The target is a putative pre-16S rRNA nuclease from Pseudomonadota.

Target sequence: MPISNPEQLPTTGKIIAFDVGSKTVGLALSDKSRTIASPLKTLKREKWTKDKEIIRQIIEKELVTCAVVGLPLNMMGEETPQTKSCISFAMNVEEAMGIPVLLWDERLSTVSATNALFEQRQGRQTRASKKDIKAQVDSVAAAIFLQAVLEGLRFRGGF

Starting minibinder: SEEEGLRALLEYLRRNRDDPAIRAAFRSSPSPMEFVLRALRIFVRRNADDPEIVRAALDLYRALIRPGGEPMVRQIYRVVAQ

A model of the two together, with the target as the first chain:
Amino acid sequence: MPISNPEQLPTTGKIIAFDVGSKTVGLALSDKSRTIASPLKTLKREKWTKDKEIIRQIIEKELVTCAVVGLPLNMMGEETPQTKSCISFAMNVEEAMGIPVLLWDERLSTVSATNALFEQRQGRQTRASKKDIKAQVDSVAAAIFLQAVLEGLRFRGGF
Amino acid sequence: SEEEGLRALLEYLRRNRDDPAIRAAFRSSPSPMEFVLRALRIFVRRNADDPEIVRAALDLYRALIRPGGEPMVRQIYRVVAQ
């Protein structure tokens, strides 16, 4: 079962983030030190049996030890169809990959603020064509999401 | 460029500071950085059809997370805090 307590996550290895949409999934990875998040790719959703093999290869290649999926509740804290889709995706990843999956409530924060520490990171840094940038929207959003999670985790294990 | 991204996000927030999603992100974020990242993600999602905006947002993102990004974080944060 996906977790909501960040203290249950392994402390080593990379984190992968999934920004789950109806037709696409944005993927982002942390570095090994869990300091910087970078866009990885946008996956066009097909059948889970096909999608899971792509995700498995990434997890194995990058030595990912846990994942995070955003939990898009409405303003009243209620689940919507999108919320249920995100939970279902997280359950599928946990079952297929055997890694813990953290559901991150995007409405709430329990961590006190401090300035983030930055390091220069060589990620995807080439100029991309307009078409390539549009195709990367979900991975960019996933990276921004993961960076916010890393900020939260750095402060006492986050939420 | 990061400057293009900054200008675009500032303009977006000035025009949309009463947007419920922006206000919710502001109230629930424990730090200016977390708010700015969440606001940037909202901005990217709502302008996903414009590849120049998405490119500029990525440039801004990279500038925000590296050393020296703190003044831009505060500049963005102040637009909504006022």

All structures and binding effects here were computed, not measured, and may be mistaken.

## Candidate 1: L37E/E52D

In the binder, L37 on helix 3 lay against target Q147 and A148, while E52 had no consistent partner. Predicted binding favored the starting design over L37E/E52D. The variant could not be placed reliably, perhaps because a carboxylate is costly to bury where leucine sat.

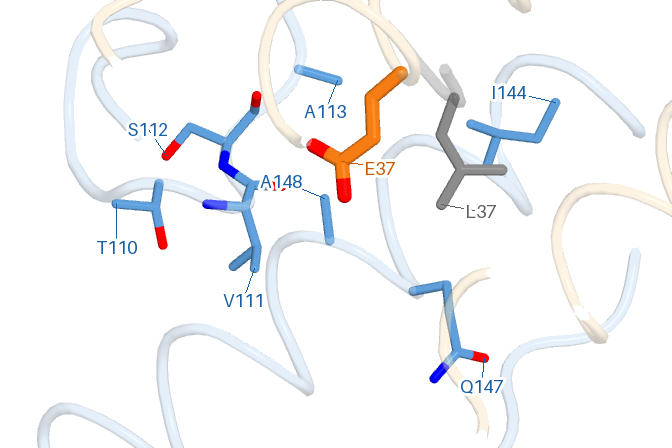
L37E near target I144, Q147 and A148, with the old side chain gray, the new one orange and target residues blue. Here and below, any dashes link polar atoms that lie close in one sampled model; the description keeps to bonds found in a majority of the models.

## Candidate 2: L40V/P67T

Binder L40 rested on target I144, and P67, in a loop, made no regular contact. L40V/P67T reduced predicted binding. No dependable pose emerged; valine may be too short to cover I144.

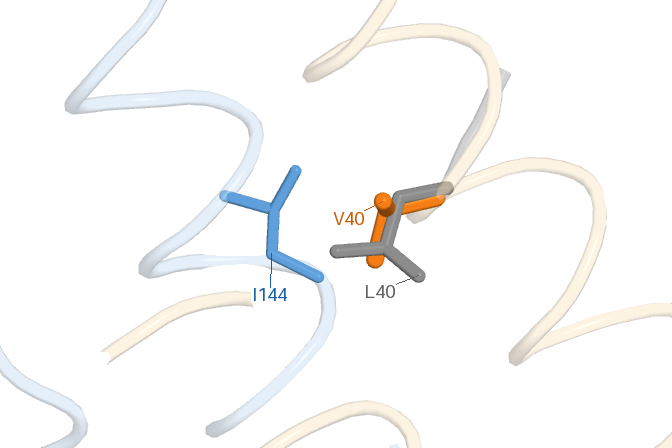
L40V beside target I144, with the variant superposed on the earlier pose.

## Candidate 3: I53Y/L58F

On binder helix 4, I53 had no stable partner and L58 touched target V140. I53Y/L58F was predicted to outperform the baseline by a wide margin, and replaced it. The binder shifted, with Y53 meeting target R121 and F58 spanning target P39 and V140. The larger rings probably covered more surface, though either could have supplied the gain.

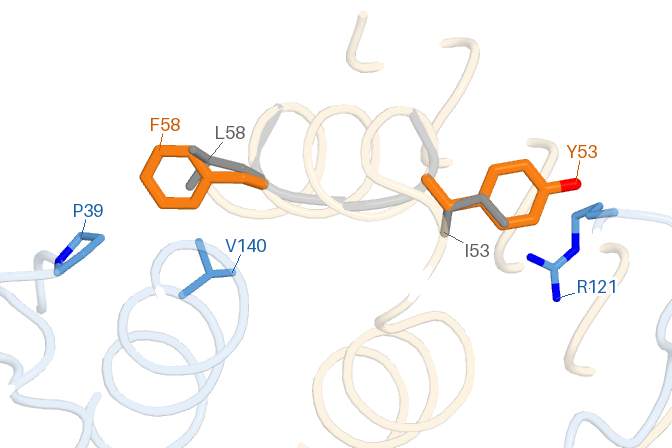
L58F and I53Y with target P39, R121 and V140, the old binder overlaid on the new pose.

## Candidate 4: L37M/P51I

Binder L37 now contacted target I144, Q147 and A148, and P51 on helix 4 met target T126 and I133. Introducing L37M/P51I sharply decreased predicted affinity. M37 kept leucine's partners, but I51 only grazed I133. The binder moved, separating its P20 from target M75 and Y53 from target R121, and breaking R41's hydrogen bond to the target A141 backbone. Those indirect losses may explain the drop.

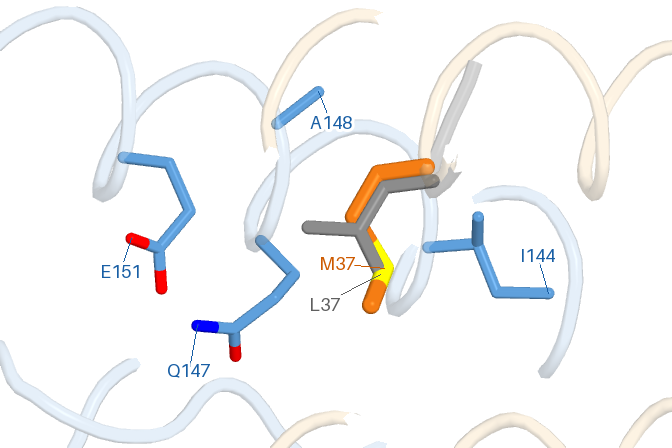
L37M among target I144, Q147, A148 and E151.

## Candidate 5: L37H/D50Q

Binder L37, against target I144, Q147 and A148, was mutated along with loop residue D50, which brushed target R121 and R124. The baseline held a large predicted advantage over L37H/D50Q. The variant found no convincing placement, and I suspect polar histidine suits this largely nonpolar patch poorly.

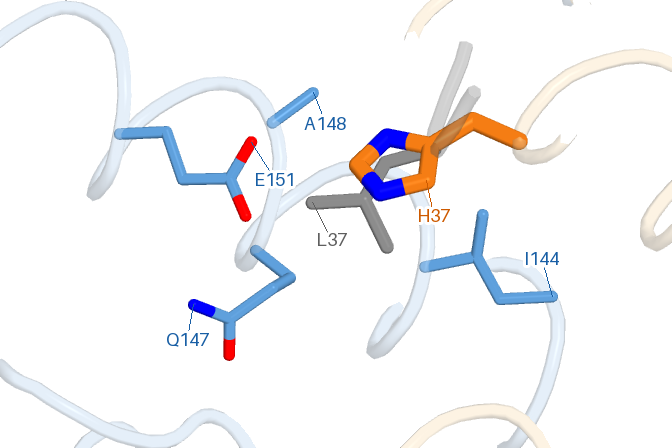
L37H with target I144, Q147, A148 and E151.

## Candidate 6: N16E/D19E

Binder N16 skimmed target L117, and the binder's D19 had no lasting contact. N16E/D19E did not appreciably alter predicted binding, so the baseline stayed. Neither glutamate engaged the target, as one might expect of a peripheral loop.

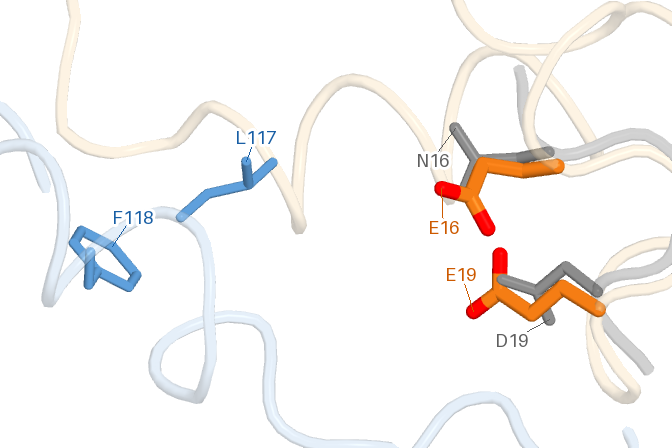
Binder mutations N16E and D19E near target L117 and F118.

## Candidate 7: E52L/F58D

Binder E52 formed a salt bridge with target R124, and F58 covered target P39 and V140. E52L/F58D underperformed the baseline in the prediction. The bridge vanished and D58 reached only V140. Losing an ion pair and putting charge against a hydrophobic surface could both have contributed.

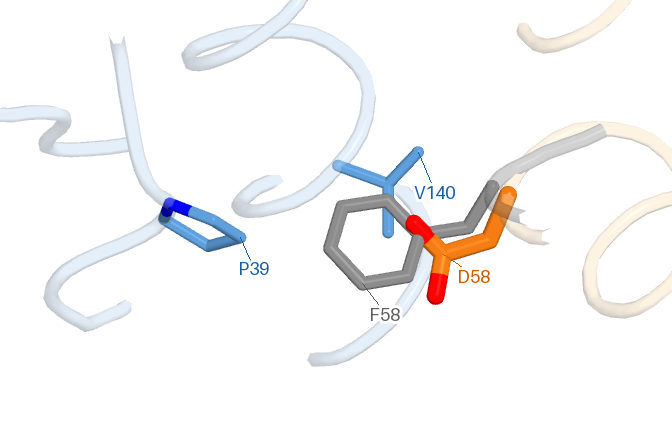
F58D beside target P39 and V140.

## Candidate 8: M33L/F58L

Binder M33 leaned on target E151, and F58 on target P39 and V140. Introducing M33L/F58L lowered the computed affinity. L33 still met E151, but L58 lost P39, and binder P20 left target M75. Since Y53 remained in the sequence, this suggested that the ring at 58 mattered, although M33L clouds the comparison.

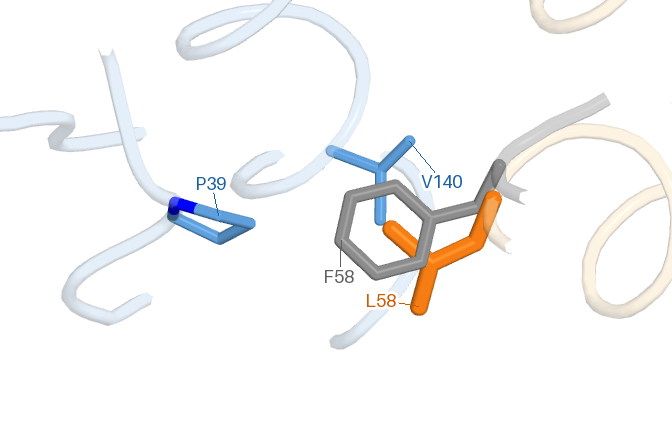
F58L with target P39 and V140.

## Candidate 9: R41Q/Y61V

Binder R41 formed salt bridges with target D19 and E106, hydrogen-bonded to the A141 backbone and lay along I144 and F145. Binder Y61 contacted target I144 and Q147, hydrogen-bonding to Q147 and the target A37 backbone. Between R41Q/Y61V and the baseline, predicted binding strongly favored the baseline.

Q41 retained only F145, and V61 kept the packing without the hydrogen bonds. As the binder shifted, its L37 and L40 lost target I144. New contacts, from binder V44 to I144 and binder R45 to target E106, evidently did not compensate. Removing the charge facing an acidic patch seems a likely cause, though valine's small size may also have counted.

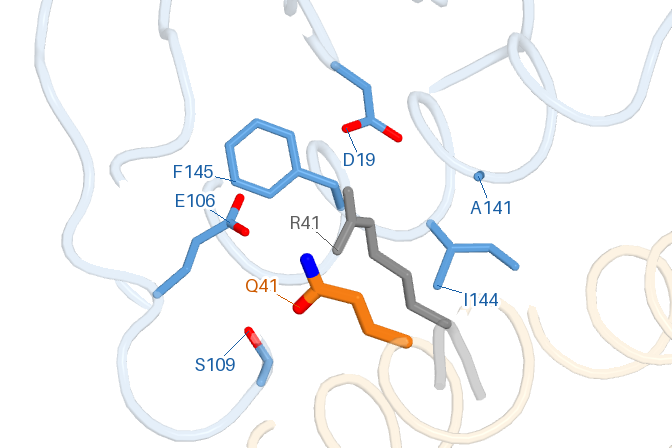
R41Q among target D19, E106, A141, I144 and F145.

## Candidate 10: P20K/R46N

P20 on binder helix 2 sat against target M75, while R46 on helix 3 lightly touched target V111 and S112. P20K/R46N weakened modelled binding. K20 only grazed M75, N46 only grazed S112, and binder R41 lost its backbone hydrogen bond. Looser contacts apparently outweighed a new salt bridge from binder E52 to target R121.

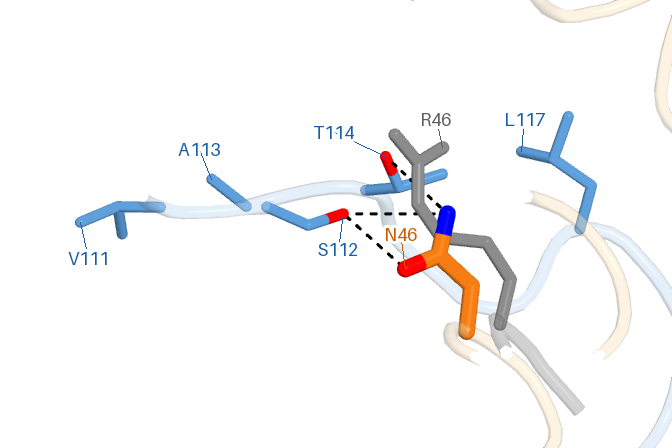
R46N near target V111, S112 and L117.

## Candidate 11: P20T/N47D

Binder P20 contacted target M75, and N47 hydrogen-bonded to target R121. P20T/N47D was predicted to fall short of the baseline. T20 kept M75, but D47 bonded to target Q120 instead, and the binder moved, parting its Y53 from R121. Disengaging from that arginine may have been the cost.

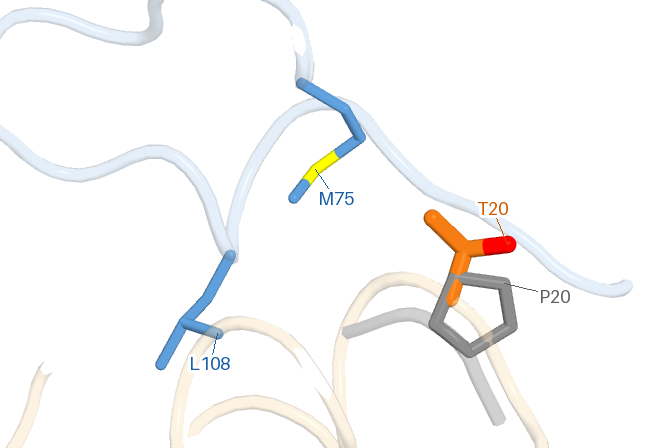
P20T beside target M75 and L108.

## Candidate 12: V44E/N47W

On binder helix 3, V44 just reached target V137, V140 and I144, and N47 bonded to target R121. Introducing V44E/N47W greatly decreased expected affinity. There was no trustworthy pose to inspect, but a charge facing those aliphatic residues should be unfavorable, and tryptophan may have crowded the interface.

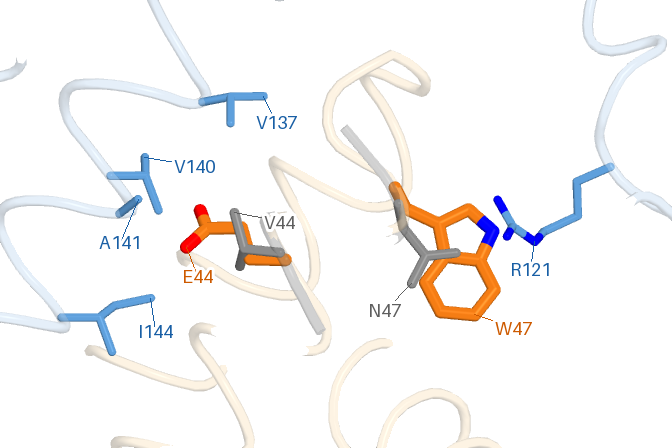
V44E and N47W superposed on the earlier pose, with target R121, V137, V140 and I144.

## Candidate 13: E34M/L40F

Binder E34 made a salt bridge with target R156, and L40 abutted target I144. The binding prediction put E34M/L40F far behind the baseline. Its placement was uncertain. Methionine cannot keep the ion pair, and phenylalanine may be too bulky at 40.

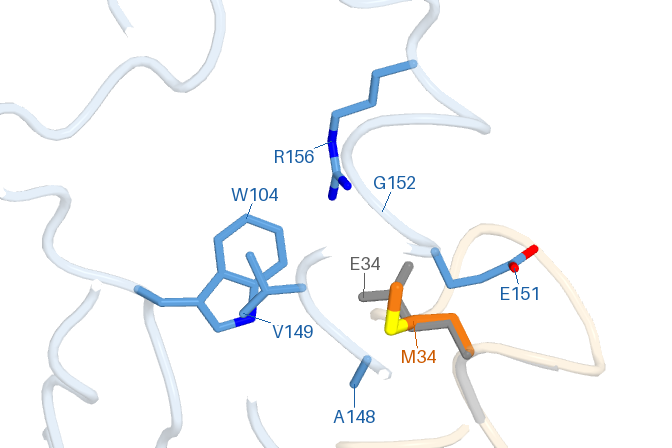
E34M overlaid on the earlier pose, near target W104, E151 and R156.

## Candidate 14: R46K/P51N

Binder R46 made glancing contact with target V111 and S112, and P51 rested on target T126 and I133. R46K/P51N severely reduced predicted binding. No reliable complex resulted, and the old contacts do not readily explain so large an effect.

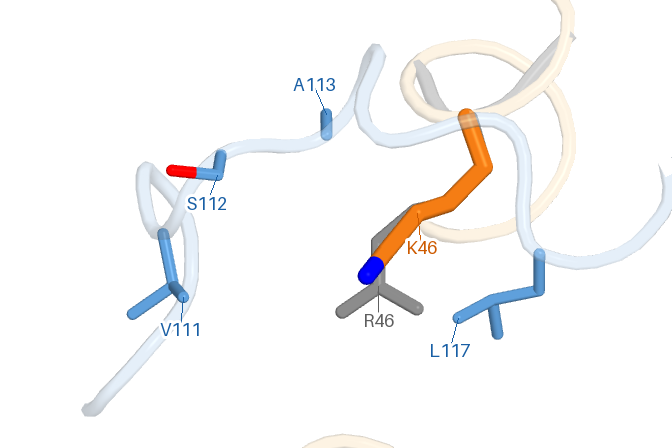
R46K superposed on the earlier pose, near target V111, S112, A113 and L117.

## Candidate 15: V44L/Y61F

Binder V44 scarcely reached target V137, V140 and I144, while Y61 lay on target I144 and Q147, hydrogen-bonding to Q147 and the A37 backbone. V44L/Y61F outperformed the baseline in the prediction and was carried forward. L44 settled against target V137, V140 and A141, and F61 against A143, I144 and Q147. Fuller hydrophobic packing plausibly outweighed losing the tyrosine's hydrogen bonds and binder Y53's contact with target R121.

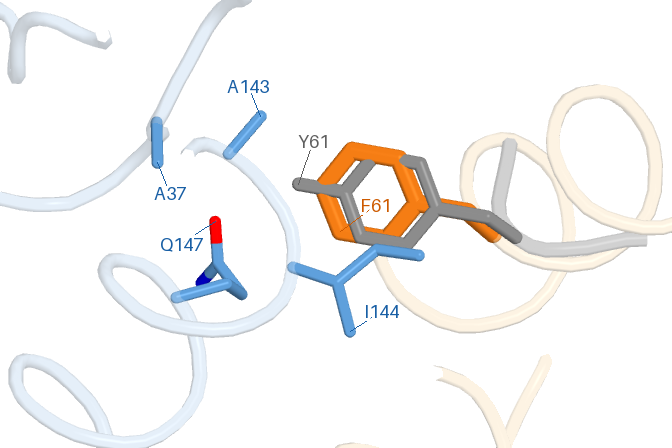
Y61F among target A37, A143, I144 and Q147.

## Candidate 16: P51E/I65K

On binder helix 4, P51 touched target I133, and I65 touched target I36 and Q147. Introducing P51E/I65K increased predicted affinity, making this the baseline. Both new residues kept those partners, and K65 added a hydrogen bond to the target A37 backbone. The pose shifted, with binder F58 trading target P39 for Q136 and V137. Lysine may suit this site because its stem packs while its amine reaches the backbone that Y61 once bonded, though its effect was not isolated.

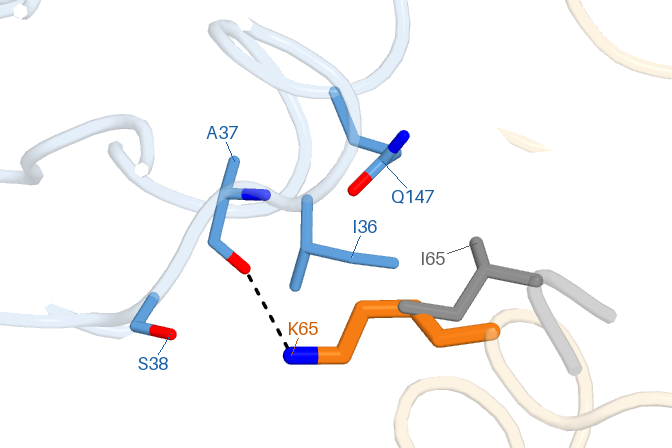
I65K with target I36, A37, S38 and Q147.

## Candidate 17: R38A/F58V

Binder R38 hydrogen-bonded to the target D105 backbone, and F58 covered target Q136, V137 and V140. Against R38A/F58V, the baseline had the advantage in predicted binding. A38 made no persistent contact, V58 kept only V140, and binder P20 left target M75 as the pose changed. Both replacements were probably too short to do the same work.

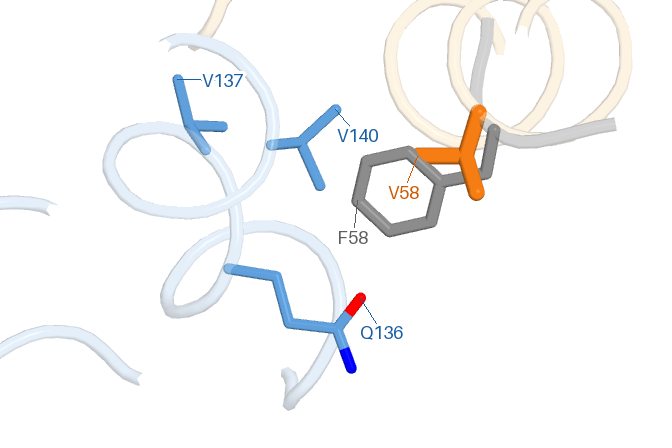
F58V beside target Q136, V137 and V140.

## The best design and what the target wants

Candidate 16 was best overall, carrying V44L/P51E/I53Y/L58F/Y61F/I65K. It was predicted to bind far better than the starting design, with a confidently modelled interface.

Final sequence: SEEEGLRALLEYLRRNRDDPAIRAAFRSSPSPMEFVLRALRIFLRRNADDEEYVRAAFDLFRALKRPGGEPMVRQIYRVVAQ

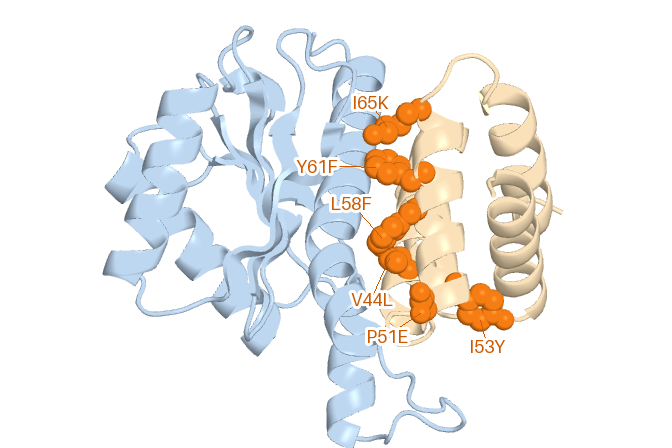
The final complex, with the target pale blue, the binder pale orange and side chains that differ from the start as orange spheres.

The predictions favor a closely fitted hydrophobic face against the target helix running through V137, V140, A141, I144 and A148. On the binder, that means leucine at 37, 40 and 44 and phenylalanine at 58 and 61, flanked by M33, A48 and V54. Beside this face, they favor long, basic side chains: R41 and R45 pair with the target's acidic D19, E106 and D138, while R38 and K65 reach the target backbone at D105 and A37. Binder P20 adds an outlying contact with target M75.

Mutations came in pairs, so these assignments remain inferences. Still, the predictions argue against polar or charged residues in the hydrophobic face, a smaller side chain at 58, resizing L40 or neutralizing R41. The binder's loop positions 16 and 19 tolerated glutamate, but not every edge position was so forgiving: changes at 51 accompanied both large losses and a gain.